The target is the probable transcription termination protein NusA, possibly a single domain of it: MKIRLDTEALKKINLFQTITGSDILDMIDTDDQIFFVVTEGDYGLAVGKDGVKIKKAEKIFKKRIKIIEASKDLETFIKNMIPEVKEIIVKDKKIRIKIDIKDRPRVIGKSGKNIKVMKQLLERMFEINDIKIL

The starting nanobody, numbered sequentially like the target: EVQLVESGGGLVQAGGFLRLSCELRGSTLSGKTTAWFRQAPGKEREFVAGMRSVKIYREFVKGRFTISRDNAKSTVYLQMSSLKPEDTAIYFCARSDSKTYYLSPSDYDYWGRGTQVTVSS

Folding the sequences together gives this model.
Amino acid sequence: MKIRLDTEALKKINLFQTITGSDILDMIDTDDQIFFVVTEGDYGLAVGKDGVKIKKAEKIFKKRIKIIEASKDLETFIKNMIPEVKEIIVKDKKIRIKIDIKDRPRVIGKSGKNIKVMKQLLERMFEINDIKIL
Amino acid sequence: EVQLVESGGGLVQAGGFLRLSCELRGSTLSGKTTAWFRQAPGKEREFVAGMRSVKIYREFVKGRFTISRDNAKSTVYLQMSSLKPEDTAIYFCARSDSKTYYLSPSDYDYWGRGTQVTVSS
Repeated sequence: MKIRLDTEALKKINLFQTITGSDILDMIDTDDQIFFVVTEGDYGLAVGKDGVKIKKAEKIFKKRIKIIEASKDLETFIKNMIPEVKEIIVKDKKIRIKIDIKDRPRVIGKSGKNIKVMKQLLERMFEINDIKIL
Repeated sequence: EVQLVESGGGLVQAGGFLRLSCELRGSTLSGKTTAWFRQAPGKEREFVAGMRSVKIYREFVKGRFTISRDNAKSTVYLQMSSLKPEDTAIYFCARSDSKTYYLSPSDYDYWGRGTQVTVSS
């Protein structure tokens, strides 16, 4: 797993860890939200009871925050990112994910923003270089 | 004591259908990855399809094969359709007790003897 984080990302990770007590493995900061990848088992710490910790963090960062729980198991990590997944099709370092057609717009995101983040996380965590929603 | 017993292989014409079965004895399917691999003459054993909670397929399957299971019968199936001569291989059922599930034969702890599938042109 190759993860390279600049000084700004490390500061945001450090602050989020202080707020929540969770261990953060990676982050991707976009125009409208921050994605944090938390250590397996730390999802509840990051969210807090009734979402209290994640809501506090969102207020401080002034952005929406998404938490994705890490896993060394590819199927589990994909399901943590995309709970709607029905099937996974694998070719070398490329994956295709089948979901119900009604869920595609939310999963892909406006202008493909969500799928772009998912591709980056999969590349960093599993060396997957492409993802496509069917 | 875990044993995997494949059945359902045979000779079929191109475009035909087969249903492979893999009965798991001595354990349950629940919570574990069960997969189908295949090995053509002179080639390495390659992943075809697997499942634990989600179905996973190699791209060469192209929607032609469907993996499924019946937990009550401790049996995993591979429904094969639109068979091509290049699908000719020995098909193996495999079980992993780890959470790593999909690509490498070395990730799998138990193997069946295999069942021959031959697709004539």

All structures and binding outcomes here are model predictions, not measurements.

## Step 1: E59G, Y102W, L103Y

Predicted binding strength for the E59G, Y102W, L103Y variant is far lower than for the starting design, and no reliable pose emerges. In CDR2, E59 packs on target I89 and K91 and shares a backbone hydrogen bond with target V90. In CDR3, L103 also packs on that valine, while Y102 has no steady contact. Glycine may loosen the backbone pairing, or the larger rings may crowd the loop.

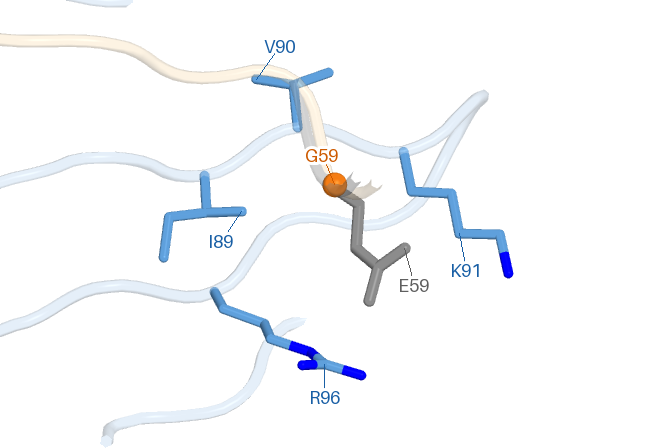
E59G overlaid on the earlier pose near target I89, V90 and K91, with the old side chain gray, the new one orange and target residues blue. Throughout, dashed lines are the polar contacts of just the one model drawn; some don't hold up in repeat predictions, and the text doesn't count them.

## Step 2: R52T, S53N, Y57L

The R52T, S53N, Y57L variant, set against the current lead, is a much weaker predicted binder, with no dependable pose. The lead's R52 forms salt bridges with target D73 and E75, S53 hydrogen-bonds to target E75, and Y57 packs on target E87 while its backbone pairs with the target's I88 and V90. Short, neutral threonine cannot replace those salt bridges, though any of these CDR2 changes could contribute.

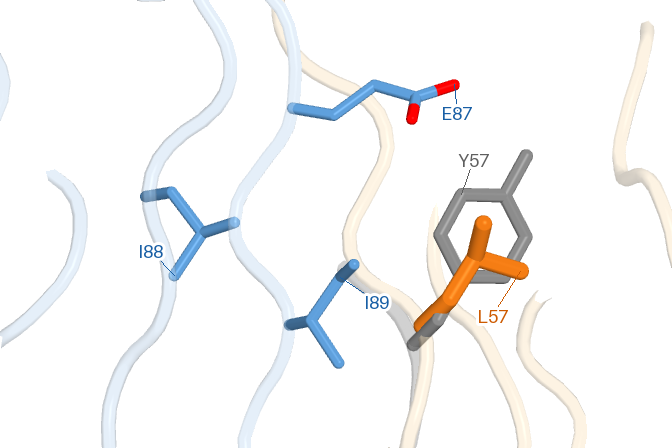
Y57L beside target E87, I88 and I89.

## Step 3: R58G

R58G is predicted to reduce affinity, and its placement is uncertain. R58 only grazes target I89 and V90, so lost contacts explain little. It lies between binder residues that pair with the target's strand, where glycine's flexibility may be costly in this design.

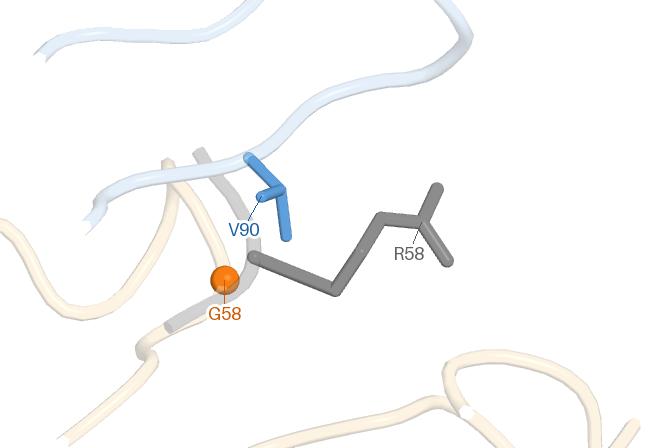
R58G beside target V90.

## Step 4: S53P, Y57W, Y102W

Next to the current lead, the S53P, Y57W, Y102W variant is expected to bind far worse, and it finds no convincing pose. Proline has neither the backbone NH nor the hydroxyl available to S53 for hydrogen bonding with target E75. That is a plausible cause, but the larger ring at binder position 57, by target E87, and the change at 102 are not tested separately.

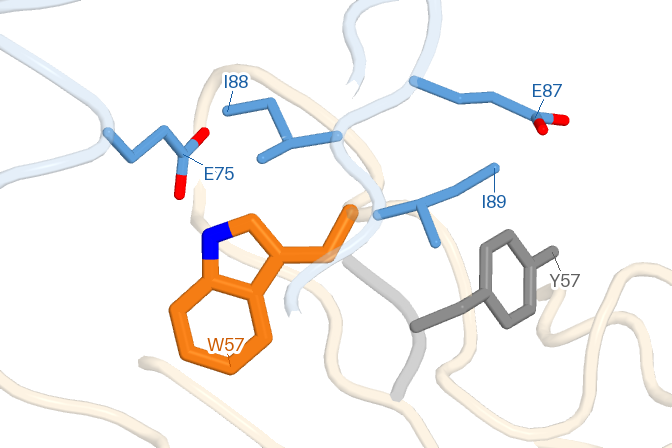
Y57W overlaid on the earlier pose near target E75, E87, I88 and I89.

## Step 5: Y101V, Y102R, L103I

Modelled binding strength for Y101V, Y102R, L103I falls far below the current lead's, leaving the pose unresolved. The lead's Y101 packs on target L74 and E75, and its L103 on target V90. Valine shortens the reach and isoleucine branches closer to the backbone, either of which could spoil this packing. The effect of the added charge is unknown.

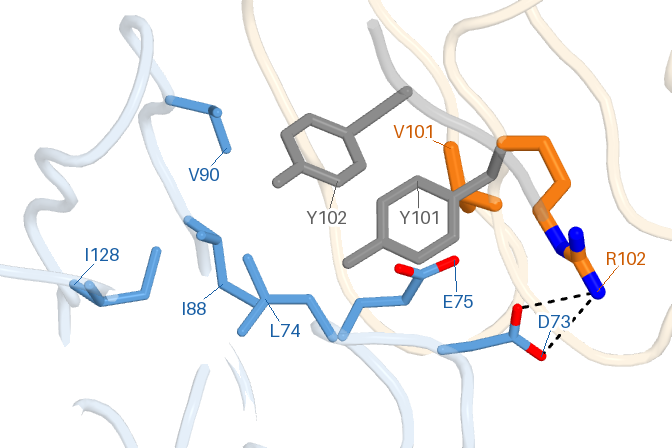
Y101V and Y102R near target D73, L74, E75 and V90.

## Step 6: R52F, K55Y, Y101D

The R52F, K55Y, Y101D variant is a much weaker predicted binder than the current lead and has no trustworthy pose. Phenylalanine removes the positive charge facing target D73 and E75, and aspartate puts a negative one where Y101 packs on target E75. Both seem ill suited to an acidic patch. K55 bonds to target I88 through its backbone, which tyrosine could in principle preserve.

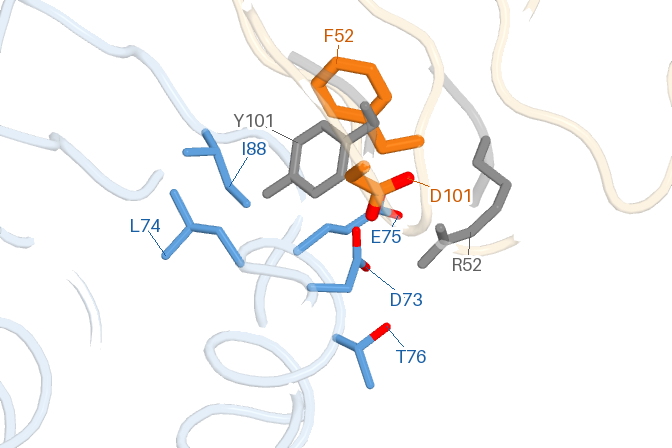
Y101D and R52F overlaid on the earlier pose near target D73, L74, E75 and T76.

## Step 7: Y57P, E59R, Y101F

Y57P, E59R and Y101F together are predicted to reduce affinity sharply, with no clear placement on the target. Proline lacks the NH of Y57, whose backbone pairs with the target's strand at I88 and V90. Arginine reverses the binder's charge beside target K91. Either looks more disruptive than removing the hydroxyl of Y101, though none is isolated.

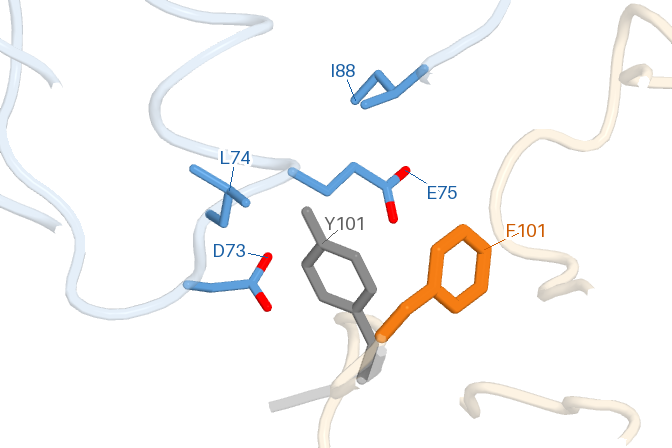
Y101F overlaid on the earlier pose near target D73, L74 and E75.

## Step 8: K55Q

Next to the current lead, K55Q is expected to bind worse, and its pose is unsettled. K55 contributes a backbone hydrogen bond with target I88 that glutamine could also make, so the contacts do not explain the drop.

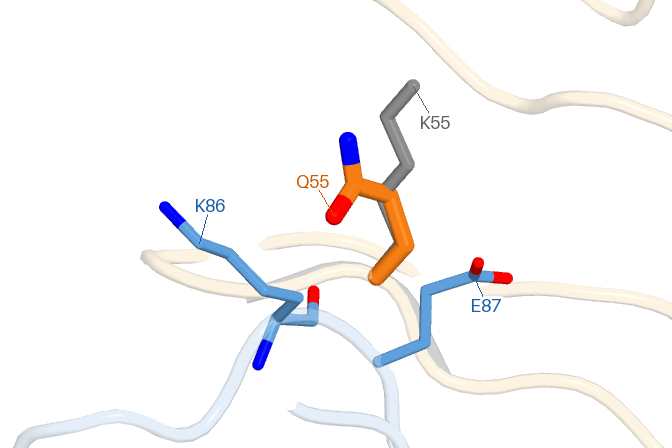
K55Q beside target K86 and E87.

## Step 9: Y57R, R58T, Y102R

Computed binding strength for Y57R, R58T, Y102R is far lower than for the current lead, without a reliable pose. Neither R58 nor Y102 makes a firm contact, which casts some suspicion on losing the Y57 ring against target E87. Arginine could pair with that glutamate, but no benefit is apparent in this combination.

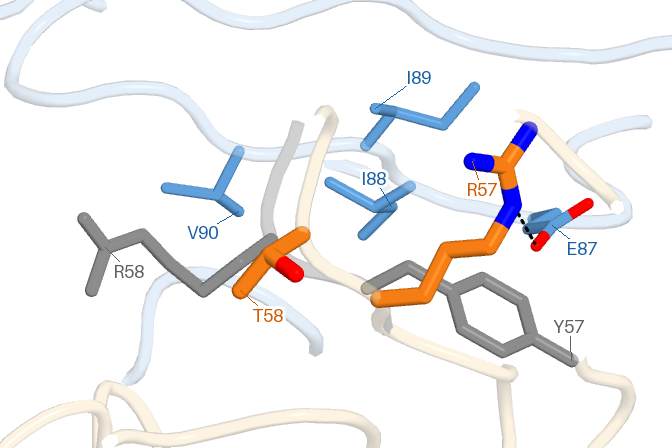
Y57R and R58T along target E87, I88, I89 and V90.

## Step 10: R52K, K99P, T100V

The R52K, K99P, T100V variant, set against the current lead, is a much stronger predicted binder and takes its place. K52 keeps the salt bridge to target D73 and the hydrogen bond to target T76, exchanging the salt bridge to target E75 for packing and a backbone hydrogen bond.

In CDR3, K99 and T100 only brush target D73. Now P99 packs on the target's K72 and D73, and the V100 backbone hydrogen-bonds to target D73 and the backbone of target L74. The unchanged Y101 gains packing on target F126 and a hydrogen bond to the backbone of target M125. Proline and valine may hold the loop in a shape that fits here, but the credit belongs to the substitutions as a group.

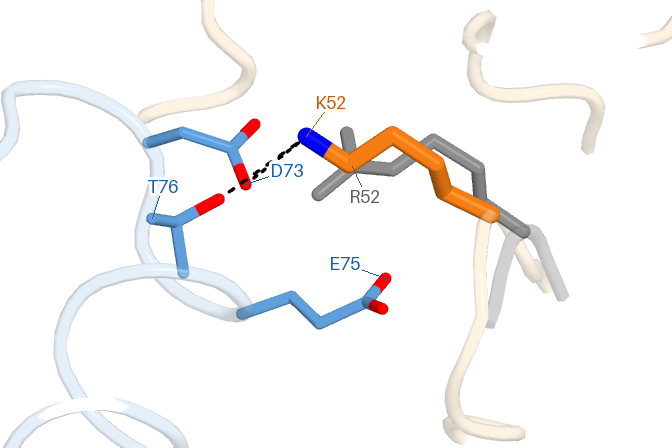
R52K beside target D73, E75 and T76.

## Step 11: V54Y

V54Y is predicted to be strongly affinity-reducing, and no credible pose remains. V54 nestles among target E75, V85, E87 and I88, between the helix and the strand, with its backbone bonded to that E75. Tyrosine is probably too large for the space.

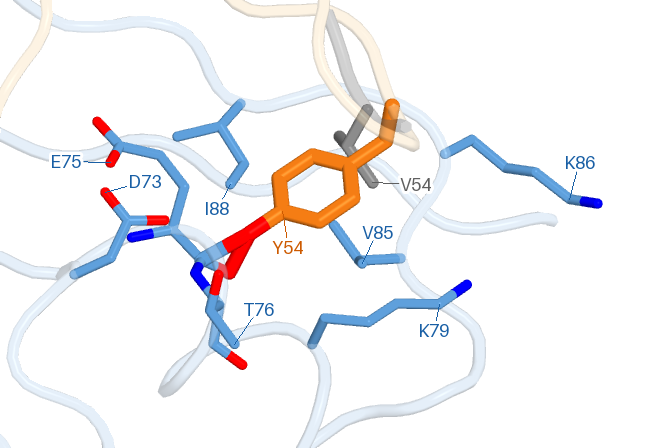
V54Y among target E75, K79, V85 and I88.

## Step 12: Y101R

Next to the current lead, Y101R is predicted to bind better, and it is carried forward. Like the tyrosine, R101 hydrogen-bonds to the backbone of target M125 and packs on target F126, although it loses the packing on that methionine. Arginine's long chain and hydrogen-bond donors suit this helix end, and its charge may suit the nearby target E127. No new salt bridge appears, however, and the contacts alone do not explain the gain.

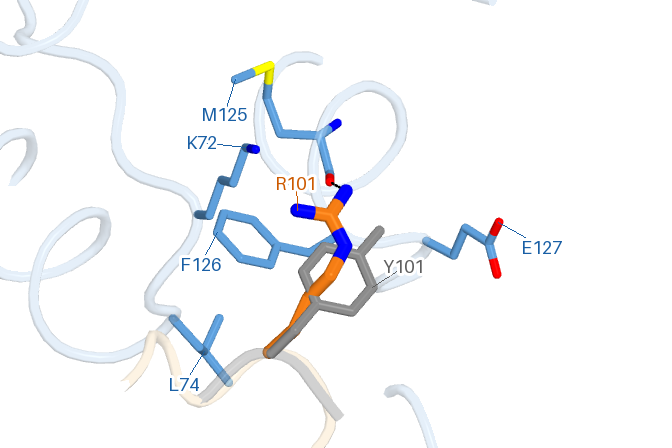
Y101R near target L74, M125, F126 and E127.

## Step 13: L29I, K55Q, R58G

Predicted binding strength for L29I, K55Q, R58G is about level with the current lead, which stays. CDR1 position 29 has no steady contact either way, Q55 keeps the backbone bond with target I88, and G58 skims target V90 as arginine does. Binder F47 and I56 gain packing on that valine, and E59 gains a salt bridge with target R96, without net benefit. K55Q and R58G each weaken the starting design's prediction, so the intervening substitutions may have made the interface more tolerant.

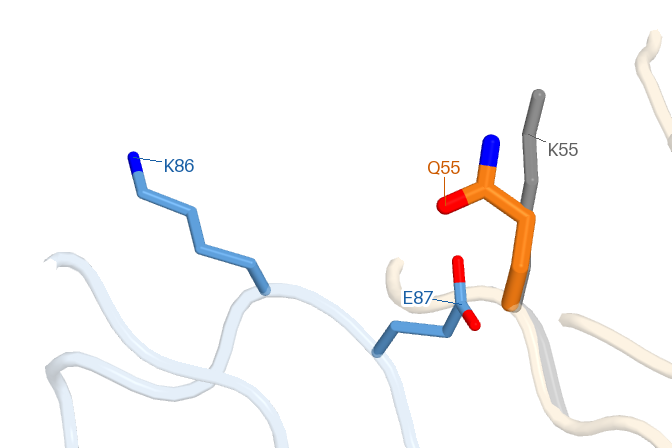
K55Q beside target K86 and E87.

## Step 14: S30A, K55Q, R58G

The S30A, K55Q, R58G variant is a roughly equivalent predicted binder, and the current lead is kept. Neither serine nor alanine at CDR1 position 30 engages the target steadily. Q55 retains its backbone bond, and G58 lightly touches target I89 and V90. Binder F47 and I56 again pack on target V90, and L103 reaches target L74, but extra contacts need not mean a better prediction.

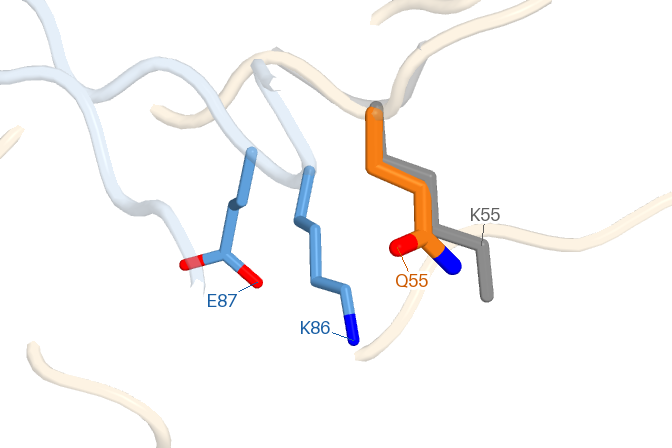
K55Q near target K86 and E87.

## Step 15: K55Q

K55Q alone is predicted to be about affinity-neutral and is not adopted. The backbone bond with target I88 persists, and binder V54 adds packing on target K86. The contrast with step 8 shows that a substitution's effect can depend on the rest of the binder.

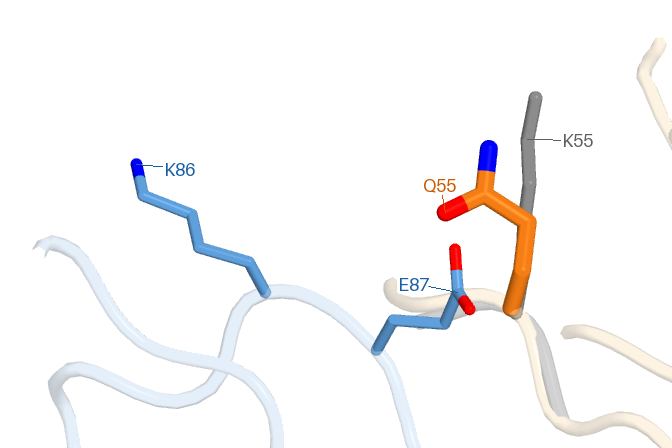
K55Q next to target K86 and E87.

## Step 16: T33Q, K55V, Y102S

Next to the current lead, T33Q, K55V, Y102S is expected to bind about equally well, so the lead stands. In CDR1, Q33 trades a faint contact with target D73 for one with target E75. V55 keeps the backbone bond and adds packing on target E87. S102 gives up the tyrosine's slight contact with target F126 and E127, and binder K52 loses its backbone bond to target E75. These shifts may be minor or may cancel.

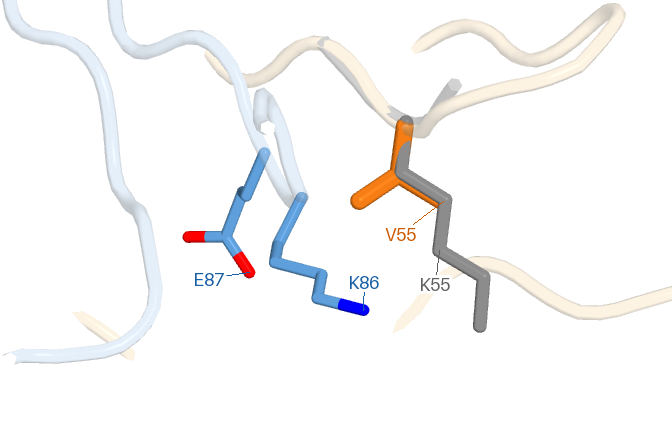
K55V beside target K86 and E87.

## Step 17: K55R

Modelled binding strength for K55R is about level with the current lead, which is retained. Arginine preserves the charge and the backbone bond with target I88 but forms no salt bridge with target E87. In this lead, position 55 seems to matter mainly for its backbone.

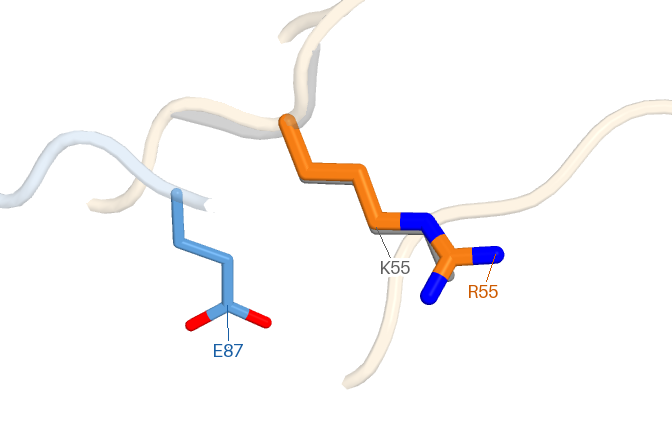
K55R beside target E87.

## Step 18: K52Y, P99K, V100Y

The K52Y, P99K, V100Y variant, set against the current lead, is a far weaker predicted binder with no dependable pose. Tyrosine cannot make the K52 salt bridge to target D73, lysine replaces the proline packed on target K72 and D73, and a bulky ring enters where the V100 backbone meets target D73 and L74. Lost charge, a looser loop and crowding could each contribute.

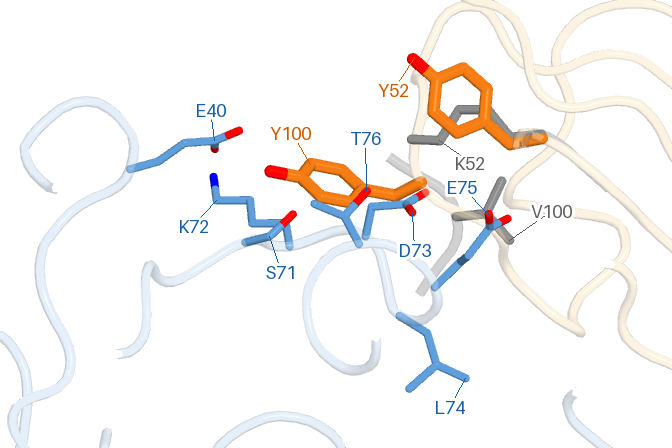
V100Y and K52Y overlaid on the earlier pose near target K72, D73, L74 and E75.

## What the predictions favor

The best design is that of step 12, carrying R52K, K99P, T100V and Y101R. It has a confidently modelled interface and far stronger predicted binding than the start.

Its sequence: EVQLVESGGGLVQAGGFLRLSCELRGSTLSGKTTAWFRQAPGKEREFVAGMKSVKIYREFVKGRFTISRDNAKSTVYLQMSSLKPEDTAIYFCARSDSPVRYLSPSDYDYWGRGTQVTVSS

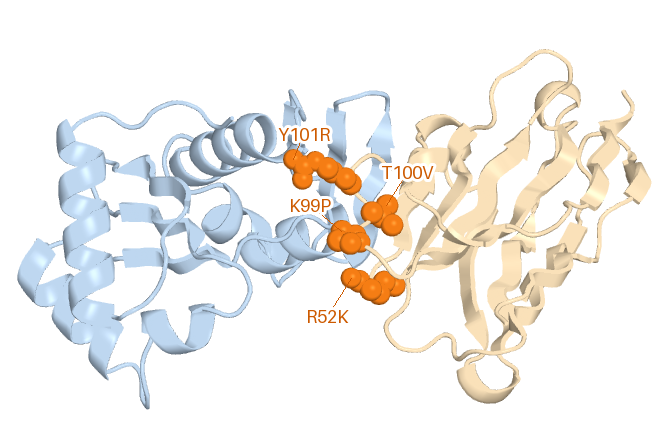
The final complex, with the target pale blue, the binder pale orange and side chains that differ from the start as orange spheres.

The predictions favor a CDR2 whose backbone, at positions 55, 57 and 59, pairs with the target's strand at I88 and V90. Around that pairing, binder I56 packs on target I88, Y57 on target E87 and L103 on target V90, while E59 forms a salt bridge with target K91. The acidic patch at target D73 and E75 appears to want a positive residue at binder position 52 and a small hydrogen-bonding one at 53, with a compact hydrophobic side chain at 54.

In CDR3, the favored arrangement is P99 and V100, tested together with K52, against target K72 to L74, and arginine at 101 reaching target M125 and F126. In the best design, position 55 accepts glutamine, arginine or valine, and 29, 30, 33, 58 and 102 tolerate the combinations tried, without gain.

The clearest thing to avoid is a bulky ring at binder position 54. Neutral residues at 52, replacements at 53, 57 or 59, aspartate at 101 and tyrosine at 100 also look risky, although each appears only alongside other substitutions.